# Minibinder variants against a Rhodospirillales NUDIX hydrolase

Target, a NUDIX hydrolase from Rhodospirillales: MLRPRPVEQSCVVPYRMTETGMEFALITSRNTGRWIVPKGTVEPNMTPAASAAKEALEEAGLLGETGTEPLGEYFYSKFGRVYRVEIYPLLVTRELDDWDEKRFRKREWVGAADALFRITETLVQDAIRLLAETDGHIASPPR

Starting binder: MVKLKVSRRMRREIARFFRPEDRDDVLAELLFILSYSTKPKVSVLLTVRGRSYGFKFNRDGEGNYSLMKITPES

All structures and binding outcomes here are computed predictions, not measurements.

## p.Ser35Asp + p.Leu45Ile

Ser35, in binder helix 2, grazes the target's Arg3. Leu45, in binder strand 2, lies against target Tyr74 and Glu121 and pairs backbones with Phe75. Scored against the target, this variant shows a predicted loss in affinity, so the starting design remains the baseline.

Asp35 forms a salt bridge with Arg3, while Ile45 keeps the pairing and trades Glu121 for target Tyr76. These contacts do not explain the loss, and either mutation could be responsible.

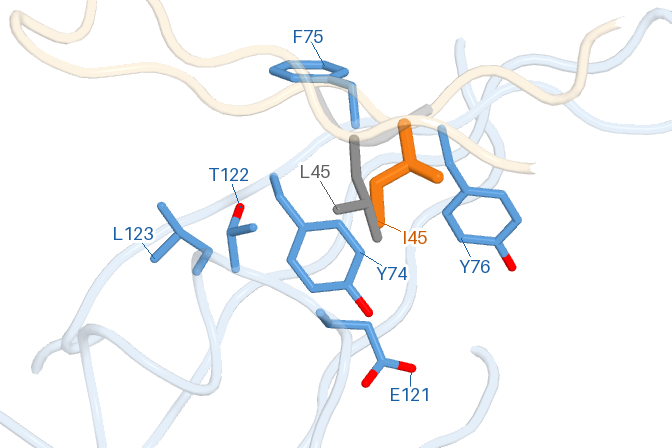
Close-up of p.Leu45Ile with target Tyr74, Phe75, Tyr76 and Glu121, showing the old side chain in gray, the new in orange and target residues in blue. Throughout, dashed lines are the polar contacts of just the one model drawn; the description keeps to bonds found in a majority of the models.

## p.Val44Phe + p.Leu45Met

Binder Val44 rests on the target's Phe75, next to Leu45 and its backbone pairing. Scoring places this variant's predicted binding far below the baseline, and it is dropped.

The model cannot place the binder reliably, leaving new contacts unknown. Added bulk may obstruct the strand pairing, but neither mutation can be singled out.

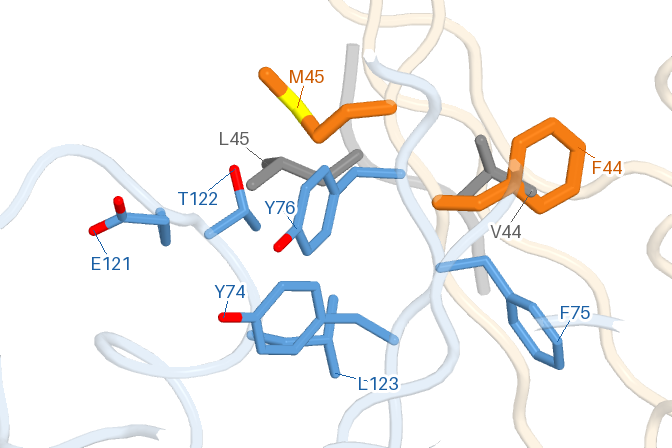
Mutations p.Val44Phe + p.Leu45Met with target Tyr74, Phe75, Tyr76 and Leu123.

## p.Lys39Arg + p.Val42Thr

Lys39, in the binder loop after helix 2, forms a salt bridge with target Glu73 but sits near the similarly charged Arg84. Val42, in binder strand 2, touches target Phe75. Scoring suggests better predicted binding, and this variant becomes the baseline.

Arg39 lies against target Pro70 and Glu73, and Thr42 hydrogen-bonds to that glutamate. Binder Ser43 adds backbone pairing with it, and the binder's own Glu73 bonds to the backbone of target Thr122. A hydroxyl facing a carboxylate and longer strand pairing plausibly help, though the mutations' separate effects are unknown.

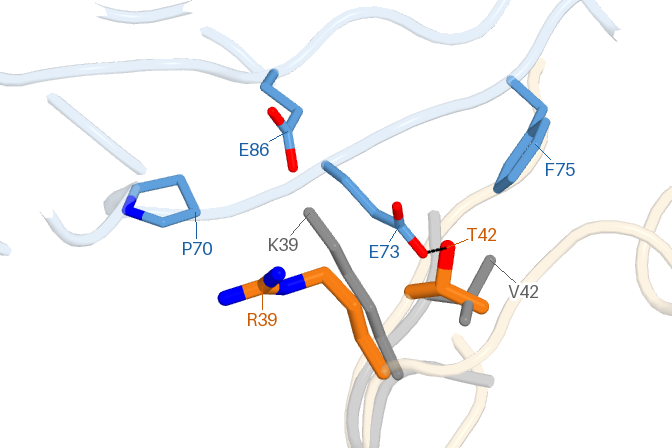
Mutations p.Lys39Arg + p.Val42Thr with target Pro70, Glu73 and Phe75, the old binder overlaid on the new pose.

## p.Ser35Tyr

In this baseline, binder Ser35 hydrogen-bonds to the target's Arg3. The model suggests that p.Ser35Tyr leaves affinity lower than before, so serine stays.

Tyr35 finds no lasting partner, and binder Tyr36 and Glu73 lose contact with target Val82 and Thr122, respectively. Serine's short reach may suit Arg3 better than either replacement tried.

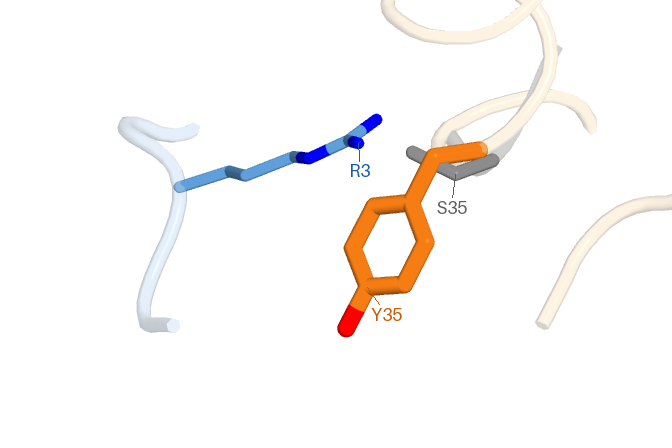
Mutation p.Ser35Tyr with target Arg3.

## p.Tyr36Lys

Tyr36, at the end of binder helix 2, nestles against target Pro6, Phe75 and Val82. It also hydrogen-bonds to the Pro4 backbone and, through its own backbone, to Arg84. Once this mutation is made, the predicted interaction is severely undermined, and the baseline stands.

Lys36 retains only Pro6 and Phe75. A flexible chain probably covers this nonpolar patch less well than a ring, and it brings positive charge to a region already rich in arginine.

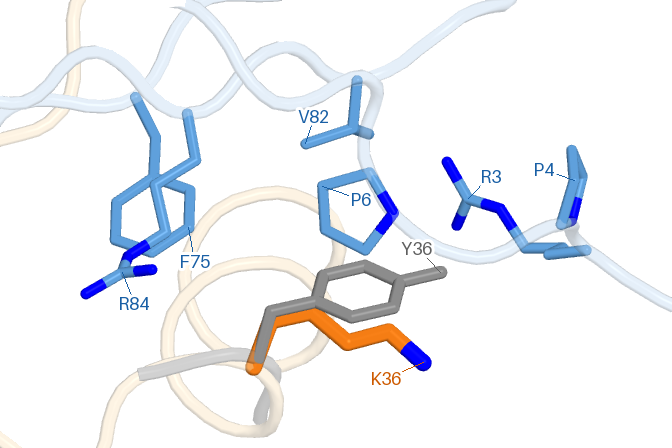
Mutation p.Tyr36Lys with target Pro4, Pro6, Phe75, Val82 and Arg84.

## p.Leu45Ile

Binder Leu45 now touches target Tyr76 while pairing backbones with Phe75. When p.Leu45Ile is introduced alone, predicted binding holds steady, and leucine is kept.

Ile45 preserves both contacts and adds target Tyr74 and Leu123, while binder Tyr36 loses Pro4 and Val82. Either aliphatic side chain seems adequate here. This points toward Asp35 as the cause of the first variant's loss, although the baseline has since changed.

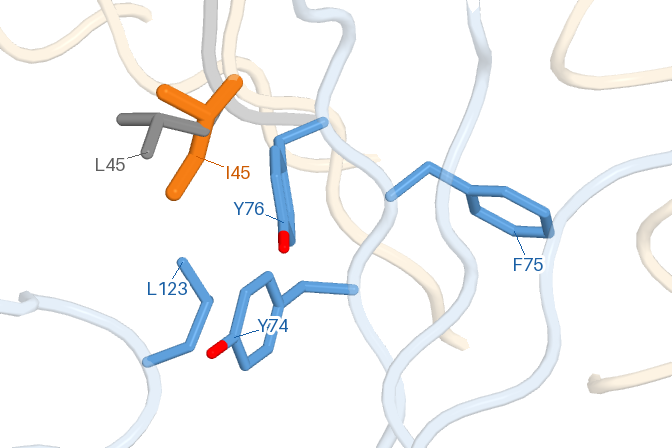
Mutation p.Leu45Ile with target Tyr74, Phe75, Tyr76 and Leu123.

## p.Ser37His

Binder loop residue Ser37 hydrogen-bonds to target Glu73 and touches Phe75. Scored against the target, the variant shows a large predicted loss in affinity and is set aside.

His37 holds neither contact, and binder Thr42 also lets go of target Glu73. The rigid imidazole may fit poorly here, disturbing its neighbors.

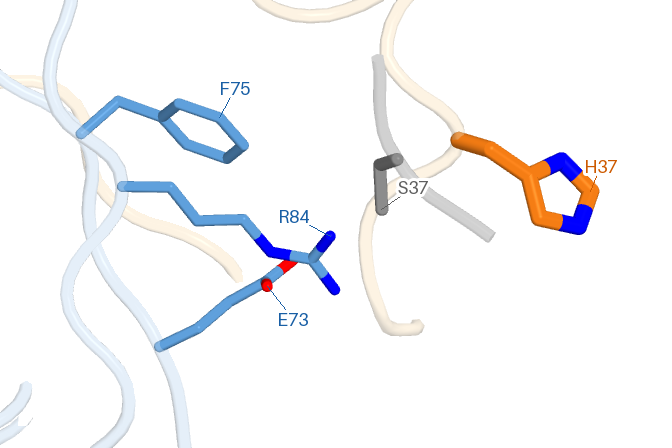
Mutation p.Ser37His with target Glu73, Phe75 and Arg84.

## p.Tyr36Asp + p.Ser43Thr

Binder Tyr36 covers the target's Pro6, Phe75 and Val82. Ser43, in binder strand 2, pairs backbones with target Glu73 and Phe75 and touches Tyr74 and Leu123. Scoring puts the pair below the baseline in predicted binding, so neither is adopted.

Asp36 gains a salt bridge with target Arg3 but loses Pro4, Val82 and Arg84. Thr43 keeps the pairing but loses Leu123. Removing the ring may cost more than the salt bridge returns, though Thr43 could also contribute.

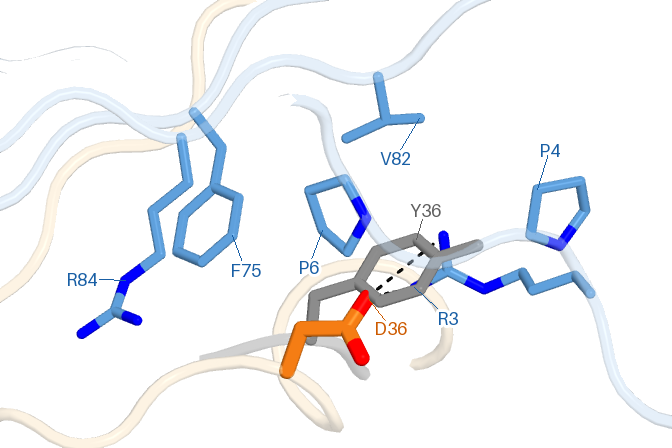
Close-up of p.Tyr36Asp with target Arg3, Pro6, Phe75 and Val82.

## p.Tyr36His

This mutation again replaces the binder tyrosine that lies on target Pro6, Phe75 and Val82. Scoring suggests essentially unchanged predicted binding, and Tyr36 remains.

His36 sits against target Arg5, Pro6 and Phe75 without tyrosine's hydrogen bonds. Lysine and aspartate also touch Pro6 and Phe75, so a flat aromatic ring may be what distinguishes the tolerated residues.

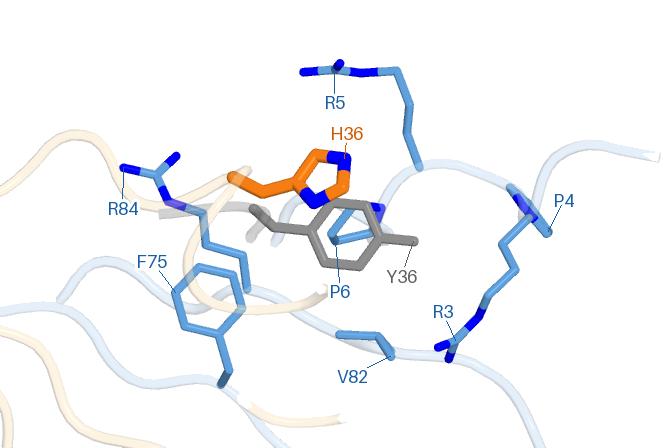
Mutation p.Tyr36His with target Arg5, Pro6, Phe75 and Val82.

## p.Ser37Ile

Binder Ser37 contacts both target Glu73 and Phe75. The model suggests that p.Ser37Ile leaves affinity about where it was, and the baseline is unchanged.

Ile37 keeps Phe75, but the hydrogen bonds from binder positions 37 and 42 to target Glu73 disappear. Binder Phe32 gains target Ser77 and Gly80, and binder Ile33 gains Tyr76, perhaps compensating. Compared with histidine, this suggests that staying against Phe75 matters more than having a hydroxyl.

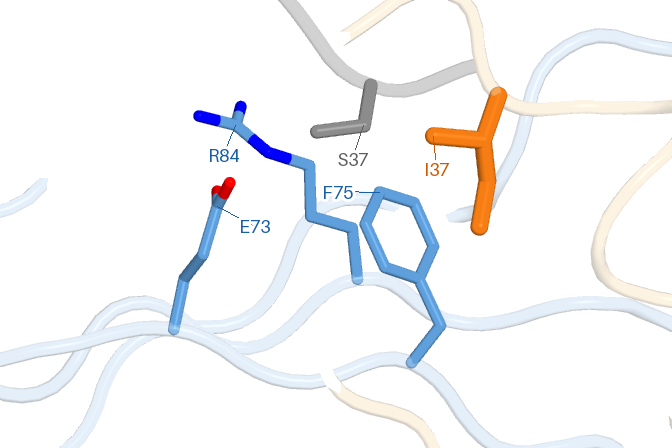
Mutation p.Ser37Ile with target Glu73, Phe75 and Arg84.

## p.Arg39Gln

Binder Arg39 rests against target Pro70 and Glu73 without forming a salt bridge. Once p.Arg39Gln is made, the predicted interaction is strengthened, giving a new baseline.

Gln39 keeps both contacts and adds target Gly72. The backbones of binder residues 38 and 39 now hydrogen-bond to target Glu73, and binder Glu29 forms a salt bridge with Arg3. The shorter, neutral side chain may let the loop settle more snugly around the glutamate.

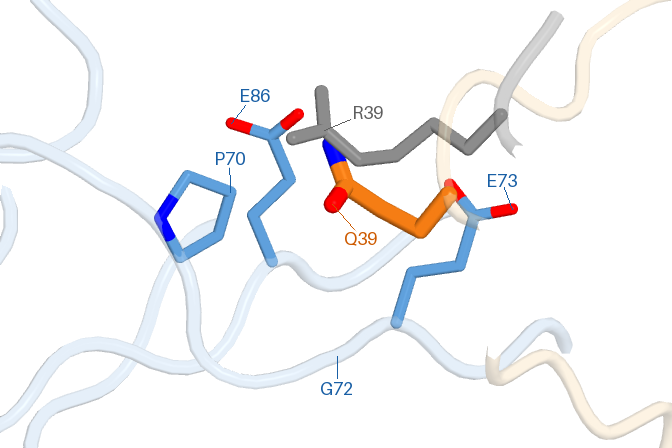
Mutation p.Arg39Gln with target Pro70, Gly72 and Glu73.

## p.Ile33Leu

Ile33, in binder helix 2, sits on the target's Phe75 and Val82. When leucine is introduced, predicted binding holds steady, so isoleucine stays.

Leu33 touches the same residues. This patch seems to accept a hydrophobic side chain of this size regardless of where it branches.

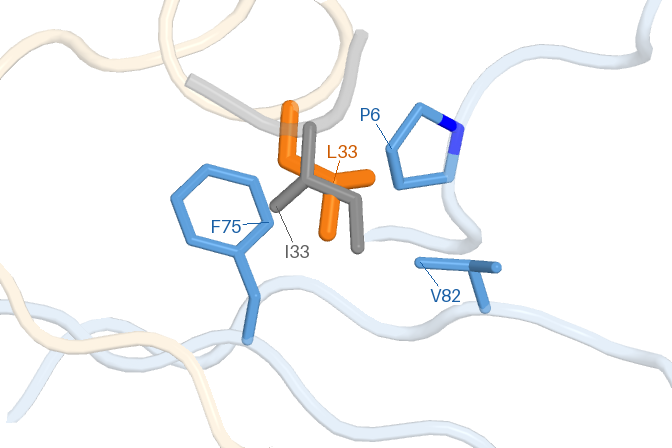
Mutation p.Ile33Leu with target Pro6, Phe75 and Val82.

## p.Gln39Pro

Binder Gln39 touches target Pro70, Gly72 and Glu73, bonding to the last through its backbone. Scored against the target, the variant shows a large predicted loss in affinity and is discarded.

The binder adopts a different pose, with no persistent contact from Pro39. Proline lacks a backbone amide hydrogen and restricts backbone angles, which probably disrupts a loop shape that lysine, arginine and glutamine all allow.

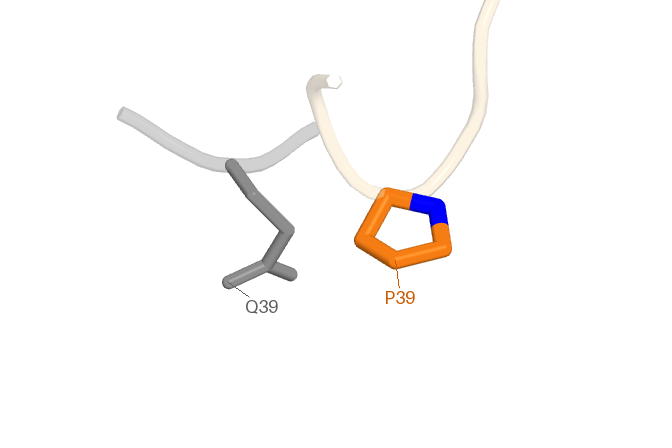
Mutation p.Gln39Pro, with the old binder overlaid on the new pose and no target residue near enough to draw.

## p.Thr38Tyr

Binder loop residue Thr38 hydrogen-bonds to target Arg84 and, through its backbone, to Glu73. Scoring places the variant's predicted binding level with the baseline, which keeps threonine.

Tyr38 retains the backbone bond and leans on Arg84 without hydrogen-bonding to it, while binder Gln39 gains a bond to target Glu86. The backbone may matter more here than the side chain.

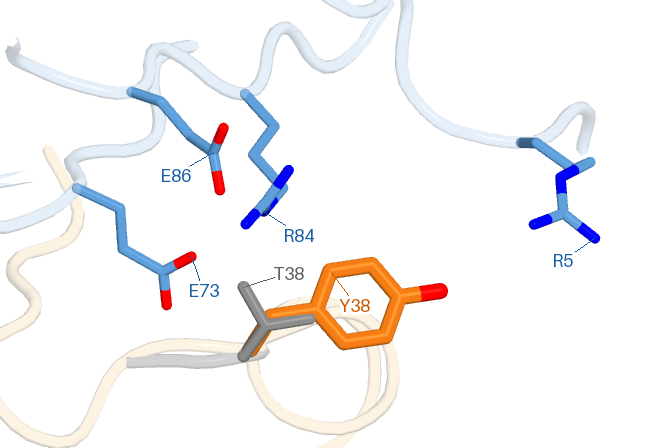
Mutation p.Thr38Tyr with target Arg5, Glu73, Arg84 and Glu86.

## p.Lys56Glu

Lys56, in binder strand 3, forms a salt bridge with Asp126 on a target helix. Scoring p.Lys56Glu suggests better predicted binding, and it joins the baseline.

Glu56 only brushes target Thr122, but binder Lys41 takes over the salt bridge. Binder Leu45 gains backbone pairing with target Ser77, while binder Ser43 loses its pairing with Glu73. The benefit is probably indirect, perhaps because Lys41 no longer competes with a second lysine for Asp126.

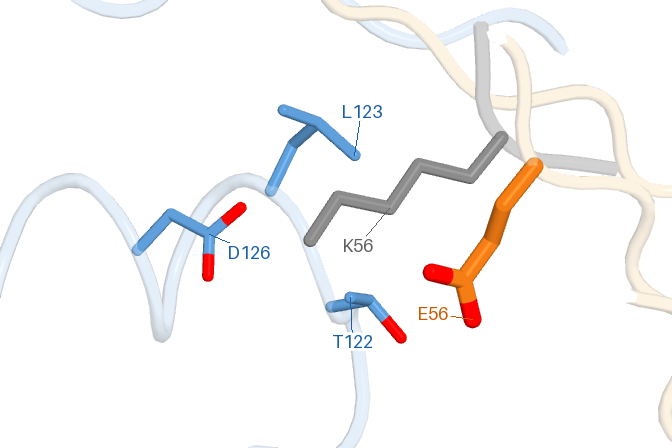
Mutation p.Lys56Glu with target Thr122, Leu123 and Asp126.

## p.Lys41Tyr

Lys41, in binder strand 2, lies along target Leu123 and pairs its charge with Asp126. The model suggests that p.Lys41Tyr leaves affinity lower than before, so lysine is retained.

Tyr41 only skims target Gly72, Glu73 and Leu123, and binder Leu45 loses its pairing with Ser77. Binder Glu56 now sits near Asp126, so repulsion likely compounds the loss of the salt bridge.

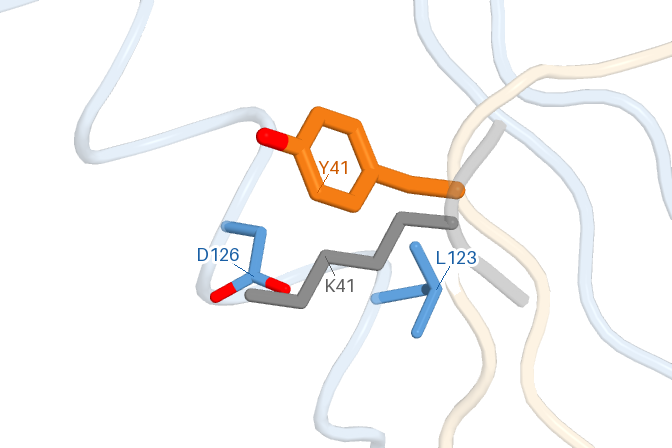
Mutation p.Lys41Tyr with target Leu123 and Asp126.

## p.Thr42Asn

Binder Thr42 touches and hydrogen-bonds to target Glu73. Once this mutation is made, the predicted interaction is preserved, and the baseline keeps threonine.

Asn42 maintains the bond and adds contact with target Phe75, which binder Ser37 loses. An amide seems to serve the glutamate as well as a hydroxyl does.

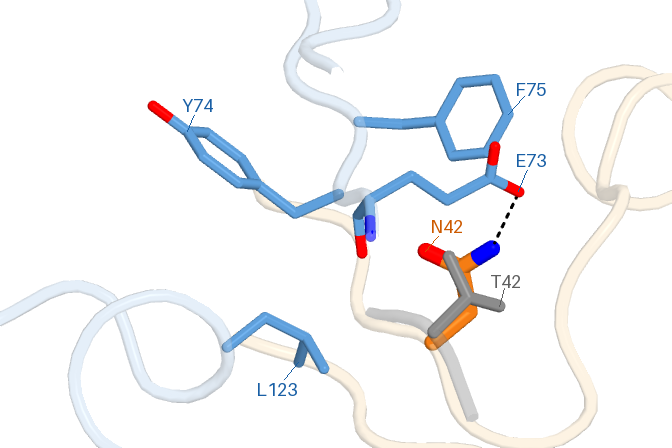
Mutation p.Thr42Asn with target Glu73, Tyr74 and Phe75.

## The final design

The best design carries p.Lys39Gln + p.Val42Thr + p.Lys56Glu. Its interface is confidently modelled, and its predicted binding is far better than that of the starting design.

Final binder: MVKLKVSRRMRREIARFFRPEDRDDVLAELLFILSYSTQPKTSVLLTVRGRSYGFEFNRDGEGNYSLMKITPES

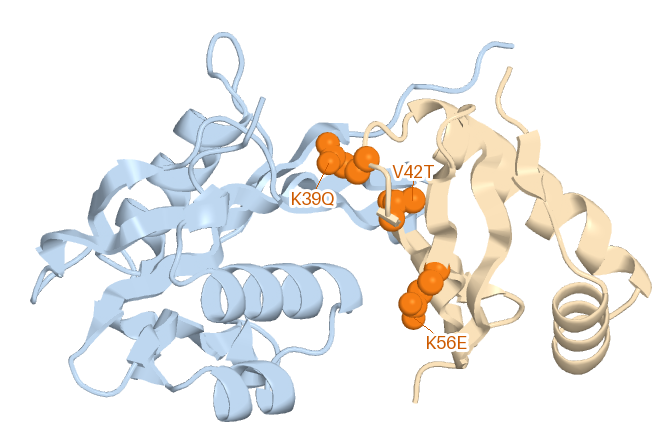
The final complex, with the target in pale blue, the binder in pale orange and side chains that differ from the start as orange spheres.

## What the target wants from a binder

The predictions favor a binder strand paired with the target's strand, through backbone bonds from binder Ser43 and Leu45 to Phe75 and Ser77. Around target Phe75, they favor aliphatic residues at binder positions 33, 44 and 45, an aromatic ring at 36, and serine or isoleucine at 37.

Target Glu73 is best served by the backbone at binder position 38, glutamine at 39 and a small hydrogen-bond donor at 42. Target Asp126 favors lysine at binder position 41, with glutamate preferred over a second lysine at 56. Binder Glu29 pairs with target Arg3, although neither variant placing an aspartate against that arginine improves predicted binding.

The predictions argue against proline at binder position 39, histidine at 37, lysine at 36, tyrosine at 35 or 41, and enlarging 44 and 45 together. Aspartate at 35 or 36 also looks unfavorable, with less certainty because each is tested only alongside another mutation.